# Changing a nanobody against a Leptospira DUF4325 protein

The target was a DUF4325 domain-containing protein from Leptospira.

Target sequence: MVLKLLDYVSNGSSAMEGNEIFEILLNLLETNENISISFKGLGAVSSSFVNSAFIRLLDKYSFNEIQKRIKFIDTLKIHNNLIKQRFQFETSTRLTNTKV

Starting nanobody, numbered sequentially along the chain: QVQLVESGGGLVQPGGSLRLSCAASGFLLSDNNTYWVRQAPGKGPEWLSHMNADGSTIKYTDSVKGRFTISRDNAKNTLYLQMNSLKPDDTAVYYCVAFYFDYTIRLYWGQGTQVTVSS

Predicted structure:
């Protein structure tokens, strides 16, 4: 299953767009084993978008489930860097039980 | 191929010291968050320490703070855990863990090295 972000968002600049993607992902994950999230045609996206759309999945799914079931495709280096930075920070905080 | 290989475990007396090494291949430790985790017999994993990619943030759990030190040699692509003032309660298998991103978010685990603290 491929979710093309540009089918649902203008530019990935806001938490509101991220919340819409999150709700779509929740529904898709209930009916699909694997989801590929396509960034095709998007320029720079915000950390607010990434947090609201993707980091929130850690509230519902284990890291192992996300690793197995979700791919980020058609990404630019700027997308990969932001996704990595955000997930890396949240994973460290949640796994090491460090105070924030 | 991404791989983490721990070494330096063994039998040590209480109050002794050990230094664990974790050699990484297939990726750079300096690009990723890294962790030391231990698992004692019959217990769940305990996340002991982490270091962020550029080495500017280092955290420890309370049970090892002041006794254990995480460090990294970027030229050798190797993570270390210096363990001092070892106690029988430190007996466990010790794992090196690294965050990695390649189209998926991942945590890679080494095979582990046994540390036994006993007289």
């Amino acid at each position: 299953m491929v979710l093309k972000l540009l089918d649902y968002v203008s530019n990935g600049s806001s938490a509101m767009e991220g919340n819409e993607i999150f709700e779509i992902l929740l529904n898709l994950l209930e009916t699909n084993e694997n989801i590929s999230i396509s960034f095709k045609g998007l320029g720079a996206v915000s950390s607010s978008f990434v947090n609201s759309a993707f980091i929130r999945l850690l509230d519902k799914y284990s890291f192992n489930e996300i690793q197995k079931r979700i791919k980020f495709i058609d990404t630019l280096k700027i997308h990969n860097n932001l996704i990595k930075q955000r997930f890396q920070f949240e994973t460290s905080t949640r796994l090491t039980n460090t105070k924030v | 191929q991404v791989q983490l290989v721990e070494s330096g475990g063994g039998l040590v007396q209480p109050g002794g010291s050990l230094r664990l090494s974790c050699a990484a291949s297939g990726f750079l430790l300096s690009d990723n968050n890294t962790y030391w985790v231990r698992q004692a017999p019959g217990k769940g994993p305990e996340w002991l320490s982490h270091m962020n990619a550029d080495g500017s943030t280092i955290k420890y759990t309370d049970s090892v703070k002041g006794r254990f030190t995480i460090s990294r040699d970027n030229a050798k692509n190797t993570l270390y855990l210096q363990m001092n003032s070892l106690k029988p309660d430190d007996t466990a298998v010790y794992y090196c863990v690294a965050f990695y991103f390649d189209y998926t978010i991942r945590l890679y685990w080494g095979q582990g090295t046994q540390v036994t603290v006993s007289s």

All structures and binding effects here were computed predictions rather than measurements.

## Phenylalanine 99 to tyrosine

The nanobody's Phe99, in CDR3, packed against target Phe63, Phe87 and Gln88. The tyrosine variant was far inferior by the score to its parent, the starting design. No reliable binding pose emerged, perhaps because this largely aromatic site suited a hydroxyl poorly.

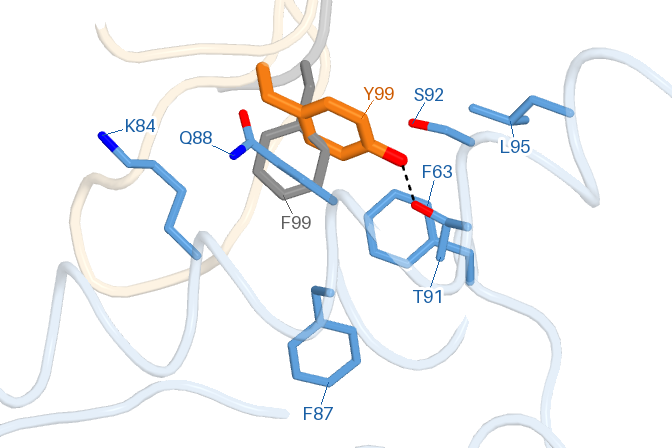
Phenylalanine 99 to tyrosine near target Phe63, Phe87 and Gln88, with the old side chain gray, the new one orange and target residues blue. Each close-up shows one of several predicted models, with close polar atoms joined by dashes; only those that persist from model to model count as bonds in the text.

## Tyrosine 103 to leucine and arginine 106 to threonine

In CDR3, Tyr103 formed a backbone-to-backbone hydrogen bond with target Phe72, a strand residue, while Arg106 lay against target Gln67. This variant was superior by the score and became the parent. Both contacts survived, so they did not explain the gain, and neither change could be credited alone.

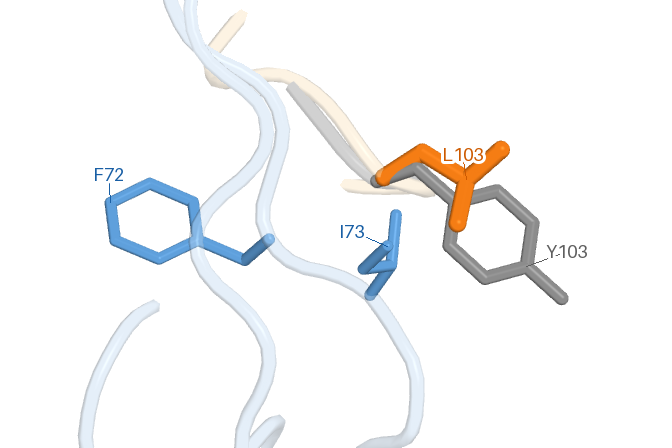
Tyrosine 103 to leucine beside target Phe72 and Ile73.

## Leucine 103 to tryptophan

Leu103 held the same backbone bond to target Phe72. Tryptophan proved far inferior by the score, and its placement was uncertain. Since leucine and tyrosine had both allowed the bond, the larger double ring may have obstructed the approach to the strand.

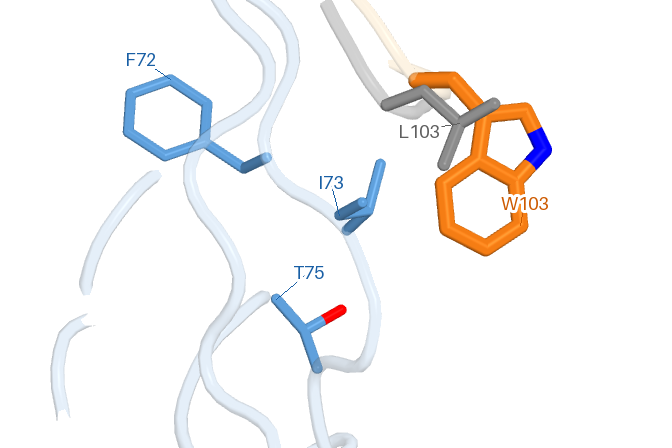
Leucine 103 to tryptophan, overlaid on the parent's pose near target Phe72, Ile73 and Thr75.

## Tyrosine 35 to phenylalanine and isoleucine 105 to tyrosine

Tyr35 in CDR1 hydrogen-bonded to target Ser92 and packed against it and Thr96. Ile105 in CDR3 touched target Phe63 and Phe87. By the score, the pair was greatly inferior to the parent, with no dependable pose. Losing the hydroxyl at 35 or crowding the aromatic patch at 105 could each have been responsible.

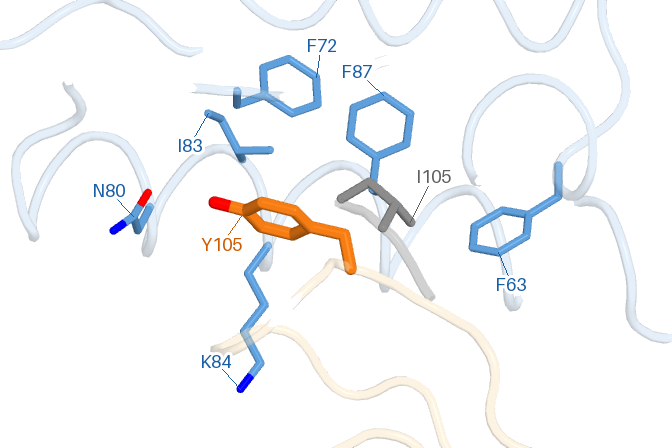
Isoleucine 105 to tyrosine, overlaid on the parent's pose near target Phe63, Phe72 and Phe87.

## Isoleucine 105 to methionine

Here Ile105, the contact with target Phe63 and Phe87, changed alone. The variant was far inferior by the score and could not be placed with confidence. Methionine is also hydrophobic, so isoleucine's compact, branched shape probably mattered.

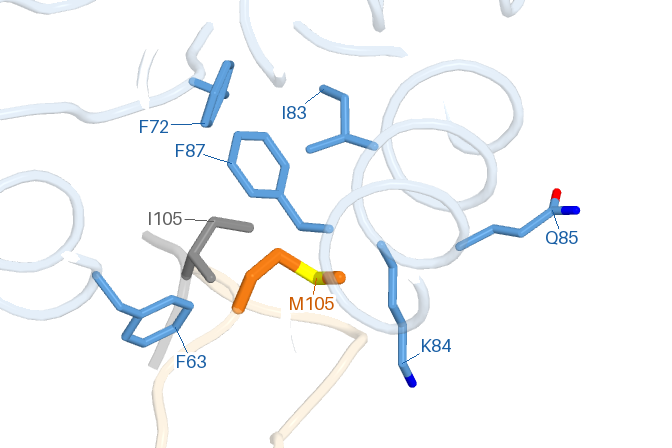
Isoleucine 105 to methionine, overlaid on the parent's pose near target Phe63, Ile83 and Phe87.

## Phenylalanine 99 to tryptophan

In this parent, Phe99 touched target Lys84 as well as Phe63, Phe87 and Gln88. Tryptophan made the design much inferior by the score. The pose was unreliable, as with tyrosine, suggesting little room for a bigger aromatic group.

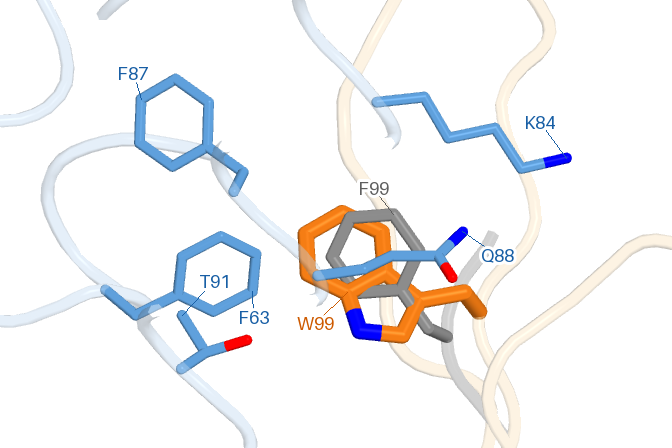
Phenylalanine 99 to tryptophan among target Phe63, Lys84, Phe87 and Gln88.

## Phenylalanine 99 to methionine

A flexible side chain replaced the ring lying against target Phe63, Lys84, Phe87 and Gln88. By the score, this variant was far inferior, and no convincing complex was predicted. Excess bulk was an unlikely explanation this time, so the site seemed to need the flat phenyl shape.

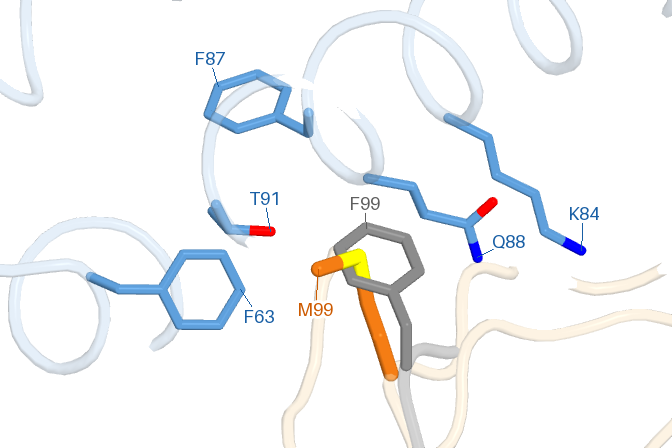
Phenylalanine 99 to methionine beside target Phe63, Phe87 and Gln88.

## Asparagine 33 to threonine and leucine 103 to tyrosine

Asn33 in CDR1 packed against target Gln88, made a backbone hydrogen bond with it, and also bonded to target Ser92. Leu103 paired with the backbone of target Phe72. The variant was inferior by the score.

Tyr103 kept the pairing. Thr33 kept its Gln88 contacts and added a hydrogen bond there, but lost the one to Ser92. Elsewhere, Tyr35 lost contact with target Thr96, and Leu107 with target Thr91. A looser fit along that helix may have mattered, though the two changes could not be separated.

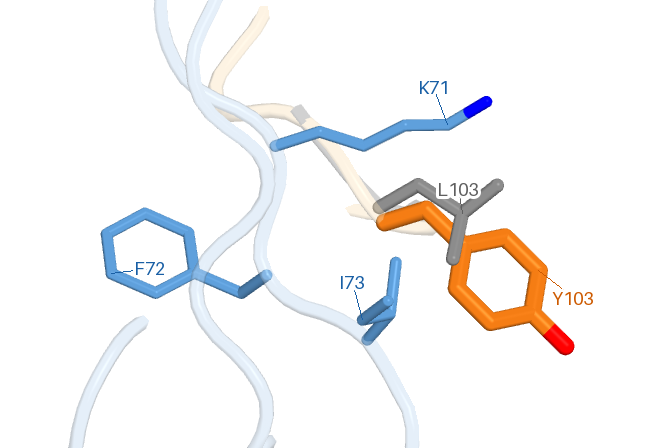
Leucine 103 to tyrosine near target Lys71, Phe72 and Ile73.

## Phenylalanine 99 to proline

This change removed the ring packed against target Phe63, Lys84, Phe87 and Gln88. The result was far inferior by the score, without a credible pose. Proline probably left the site underfilled and may also have distorted the base of CDR3.

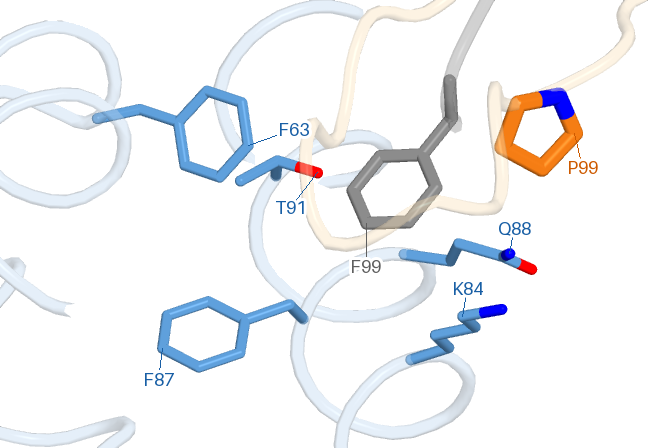
Phenylalanine 99 to proline near target Phe63, Lys84, Phe87 and Gln88.

## Tyrosine 35 to asparagine and phenylalanine 101 to leucine

Tyr35 bonded to target Ser92 and rested against it and Thr96. Phe101 in CDR3 sat between the target's strand residue Phe72 and its helical Asn80, Ile83 and Lys84. Together, the changes were far inferior by the score, and the binding mode was unresolved. Each traded a ring for something smaller, so either might have cost important packing.

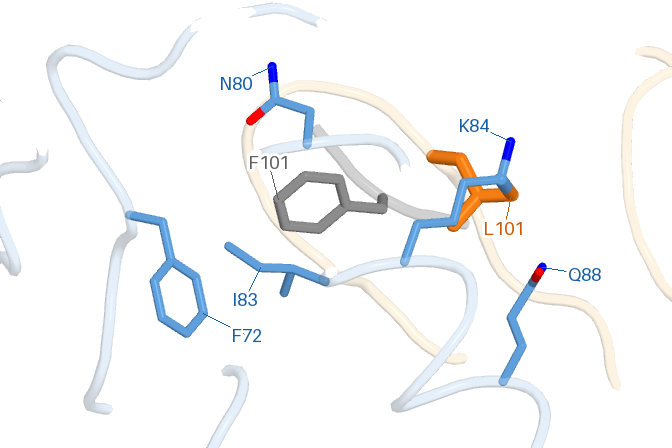
Phenylalanine 101 to leucine among target Phe72, Asn80, Ile83 and Lys84.

## Threonine 104 to isoleucine

Thr104 in CDR3 packed against target Lys71. Isoleucine was superior by the score, and this variant became the parent. Ile104 retained Lys71 and also reached target Gln67. It kept threonine's branching while adding nonpolar surface, which likely suited the hydrocarbon portions of those two polar side chains.

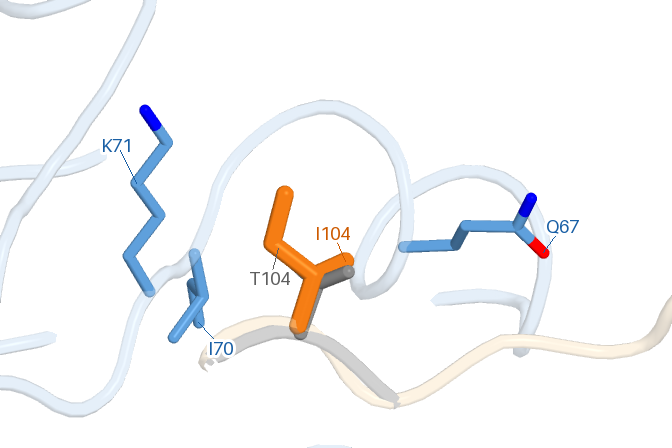
Threonine 104 to isoleucine near target Gln67, Ile70 and Lys71.

## Isoleucine 104 to glutamine and isoleucine 105 to arginine

Ile104 lay against target Gln67 and Lys71, and Ile105 against target Phe63 and Phe87. The double change was far inferior by the score and yielded no trustworthy pose. Burying arginine's charge in a hydrophobic patch was a plausible cause, but glutamine may have contributed.

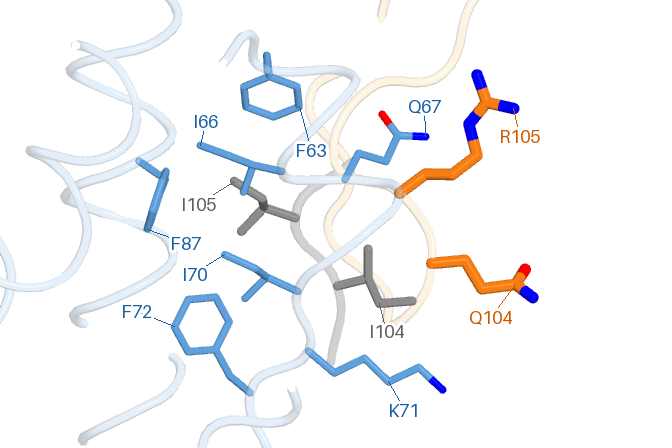
Isoleucine 104 to glutamine and isoleucine 105 to arginine, overlaid on the parent's pose near target Phe63, Gln67, Lys71 and Phe87.

## Asparagine 33 to histidine

Asn33 bridged target Gln88 and Ser92. Histidine was about level with the parent by the score and was not carried forward. It preserved the contacts with Gln88 and the hydrogen bond to Ser92, its ring nitrogens apparently standing in for the amide.

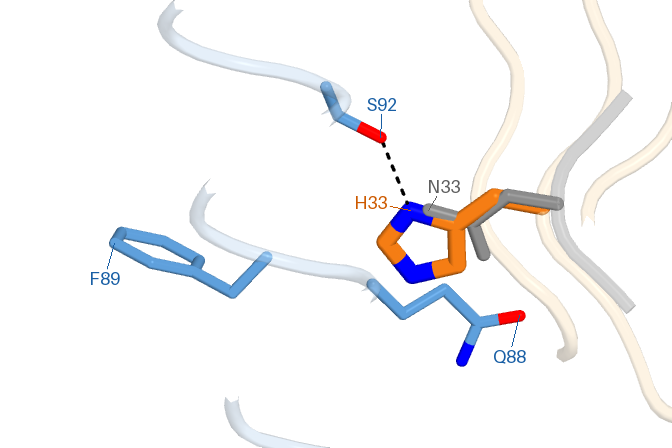
Asparagine 33 to histidine beside target Gln88, Phe89 and Ser92.

## Threonine 106 to histidine

Thr106 rested against target Gln67. By the score, histidine was inferior. It only grazed Gln67 and target Phe63, so the rigid ring may have settled less well than threonine or the original flexible arginine.

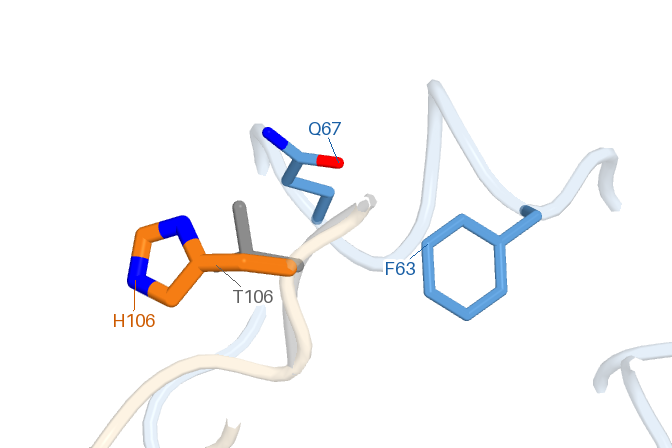
Threonine 106 to histidine near target Phe63 and Gln67.

## Tyrosine 35 to leucine and isoleucine 104 to glutamate

In this parent, Tyr35 bonded to and packed against target Ser92, while Ile104 touched target Gln67 and Lys71. The variant was far inferior by the score, with an uncertain pose. Leucine could not supply tyrosine's hydrogen bond, and glutamate gave up nonpolar surface. Any attraction to Lys71 apparently did not compensate, but neither change was tested alone.

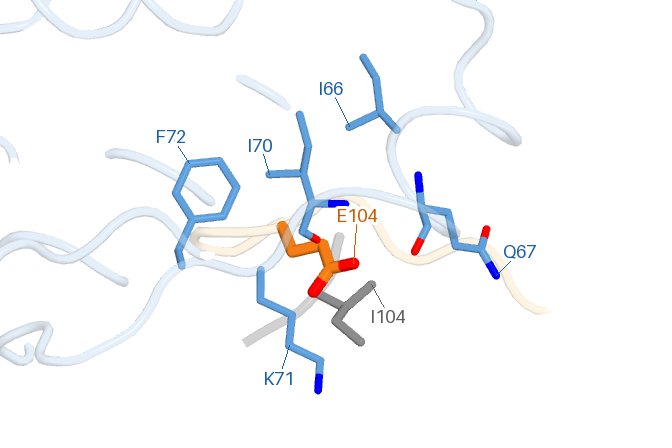
Isoleucine 104 to glutamate, overlaid on the parent's pose near target Gln67, Ile70 and Lys71.

## Asparagine 32 to tryptophan

Asn32 in CDR1 hydrogen-bonded to target Lys84. With tryptophan, the design was far inferior by the score and lacked a reliable pose. The indole probably added awkward bulk while removing an amide oxygen suited to bonding with lysine.

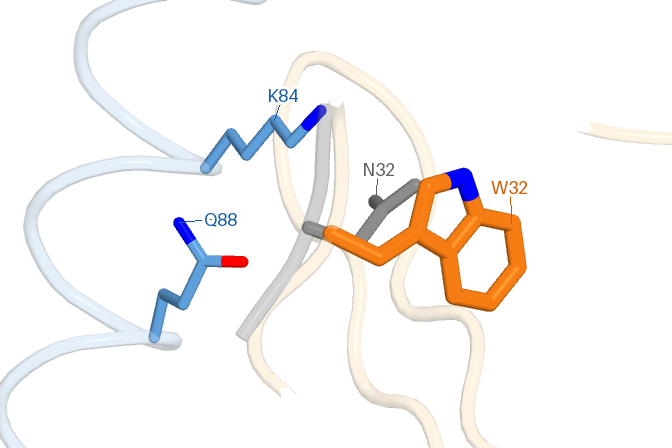
Asparagine 32 to tryptophan, overlaid on the parent's pose near target Lys84 and Gln88.

## The resulting design

The best design carried tyrosine 103 to leucine, threonine 104 to isoleucine and arginine 106 to threonine. It was superior to the start by the score, and its interface was predicted with moderate confidence.

Final sequence: QVQLVESGGGLVQPGGSLRLSCAASGFLLSDNNTYWVRQAPGKGPEWLSHMNADGSTIKYTDSVKGRFTISRDNAKNTLYLQMNSLKPDDTAVYYCVAFYFDLIITLYWGQGTQVTVSS

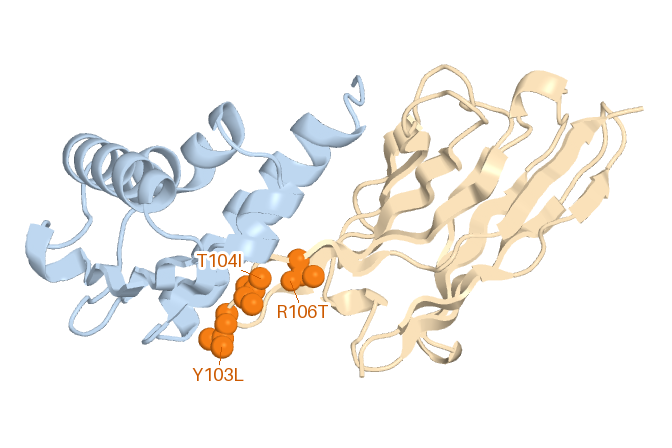
The final complex, with the target pale blue, the nanobody pale orange and the changed side chains as orange spheres.

## What this target wanted from a binder

The predictions favored a closely fitted hydrophobic CDR3. Phe99 and Ile105 covered target Phe63 and Phe87, and neither tolerated any replacement tried, even a hydrophobic one. Phe101 packed between strand and helix, though its importance was never isolated. The gains came nearby: nonpolar, branched Ile104 against target Gln67 and Lys71, and the combination of Leu103, bonded through its backbone to target Phe72, with a small Thr106.

In CDR1, the predictions favored hydrogen-bonding side chains along the target helix: Asn32 for Lys84, and asparagine or histidine at 33 for Gln88 and Ser92. Tyr35 also bonded to Ser92 and seemed worth keeping, although it was only changed in pairs.

The predictions argued against replacing Phe99 or Ile105, and against tryptophan at 32 or 103 and histidine at 106. Glutamine or glutamate at 104 was suspect, but less certainly so.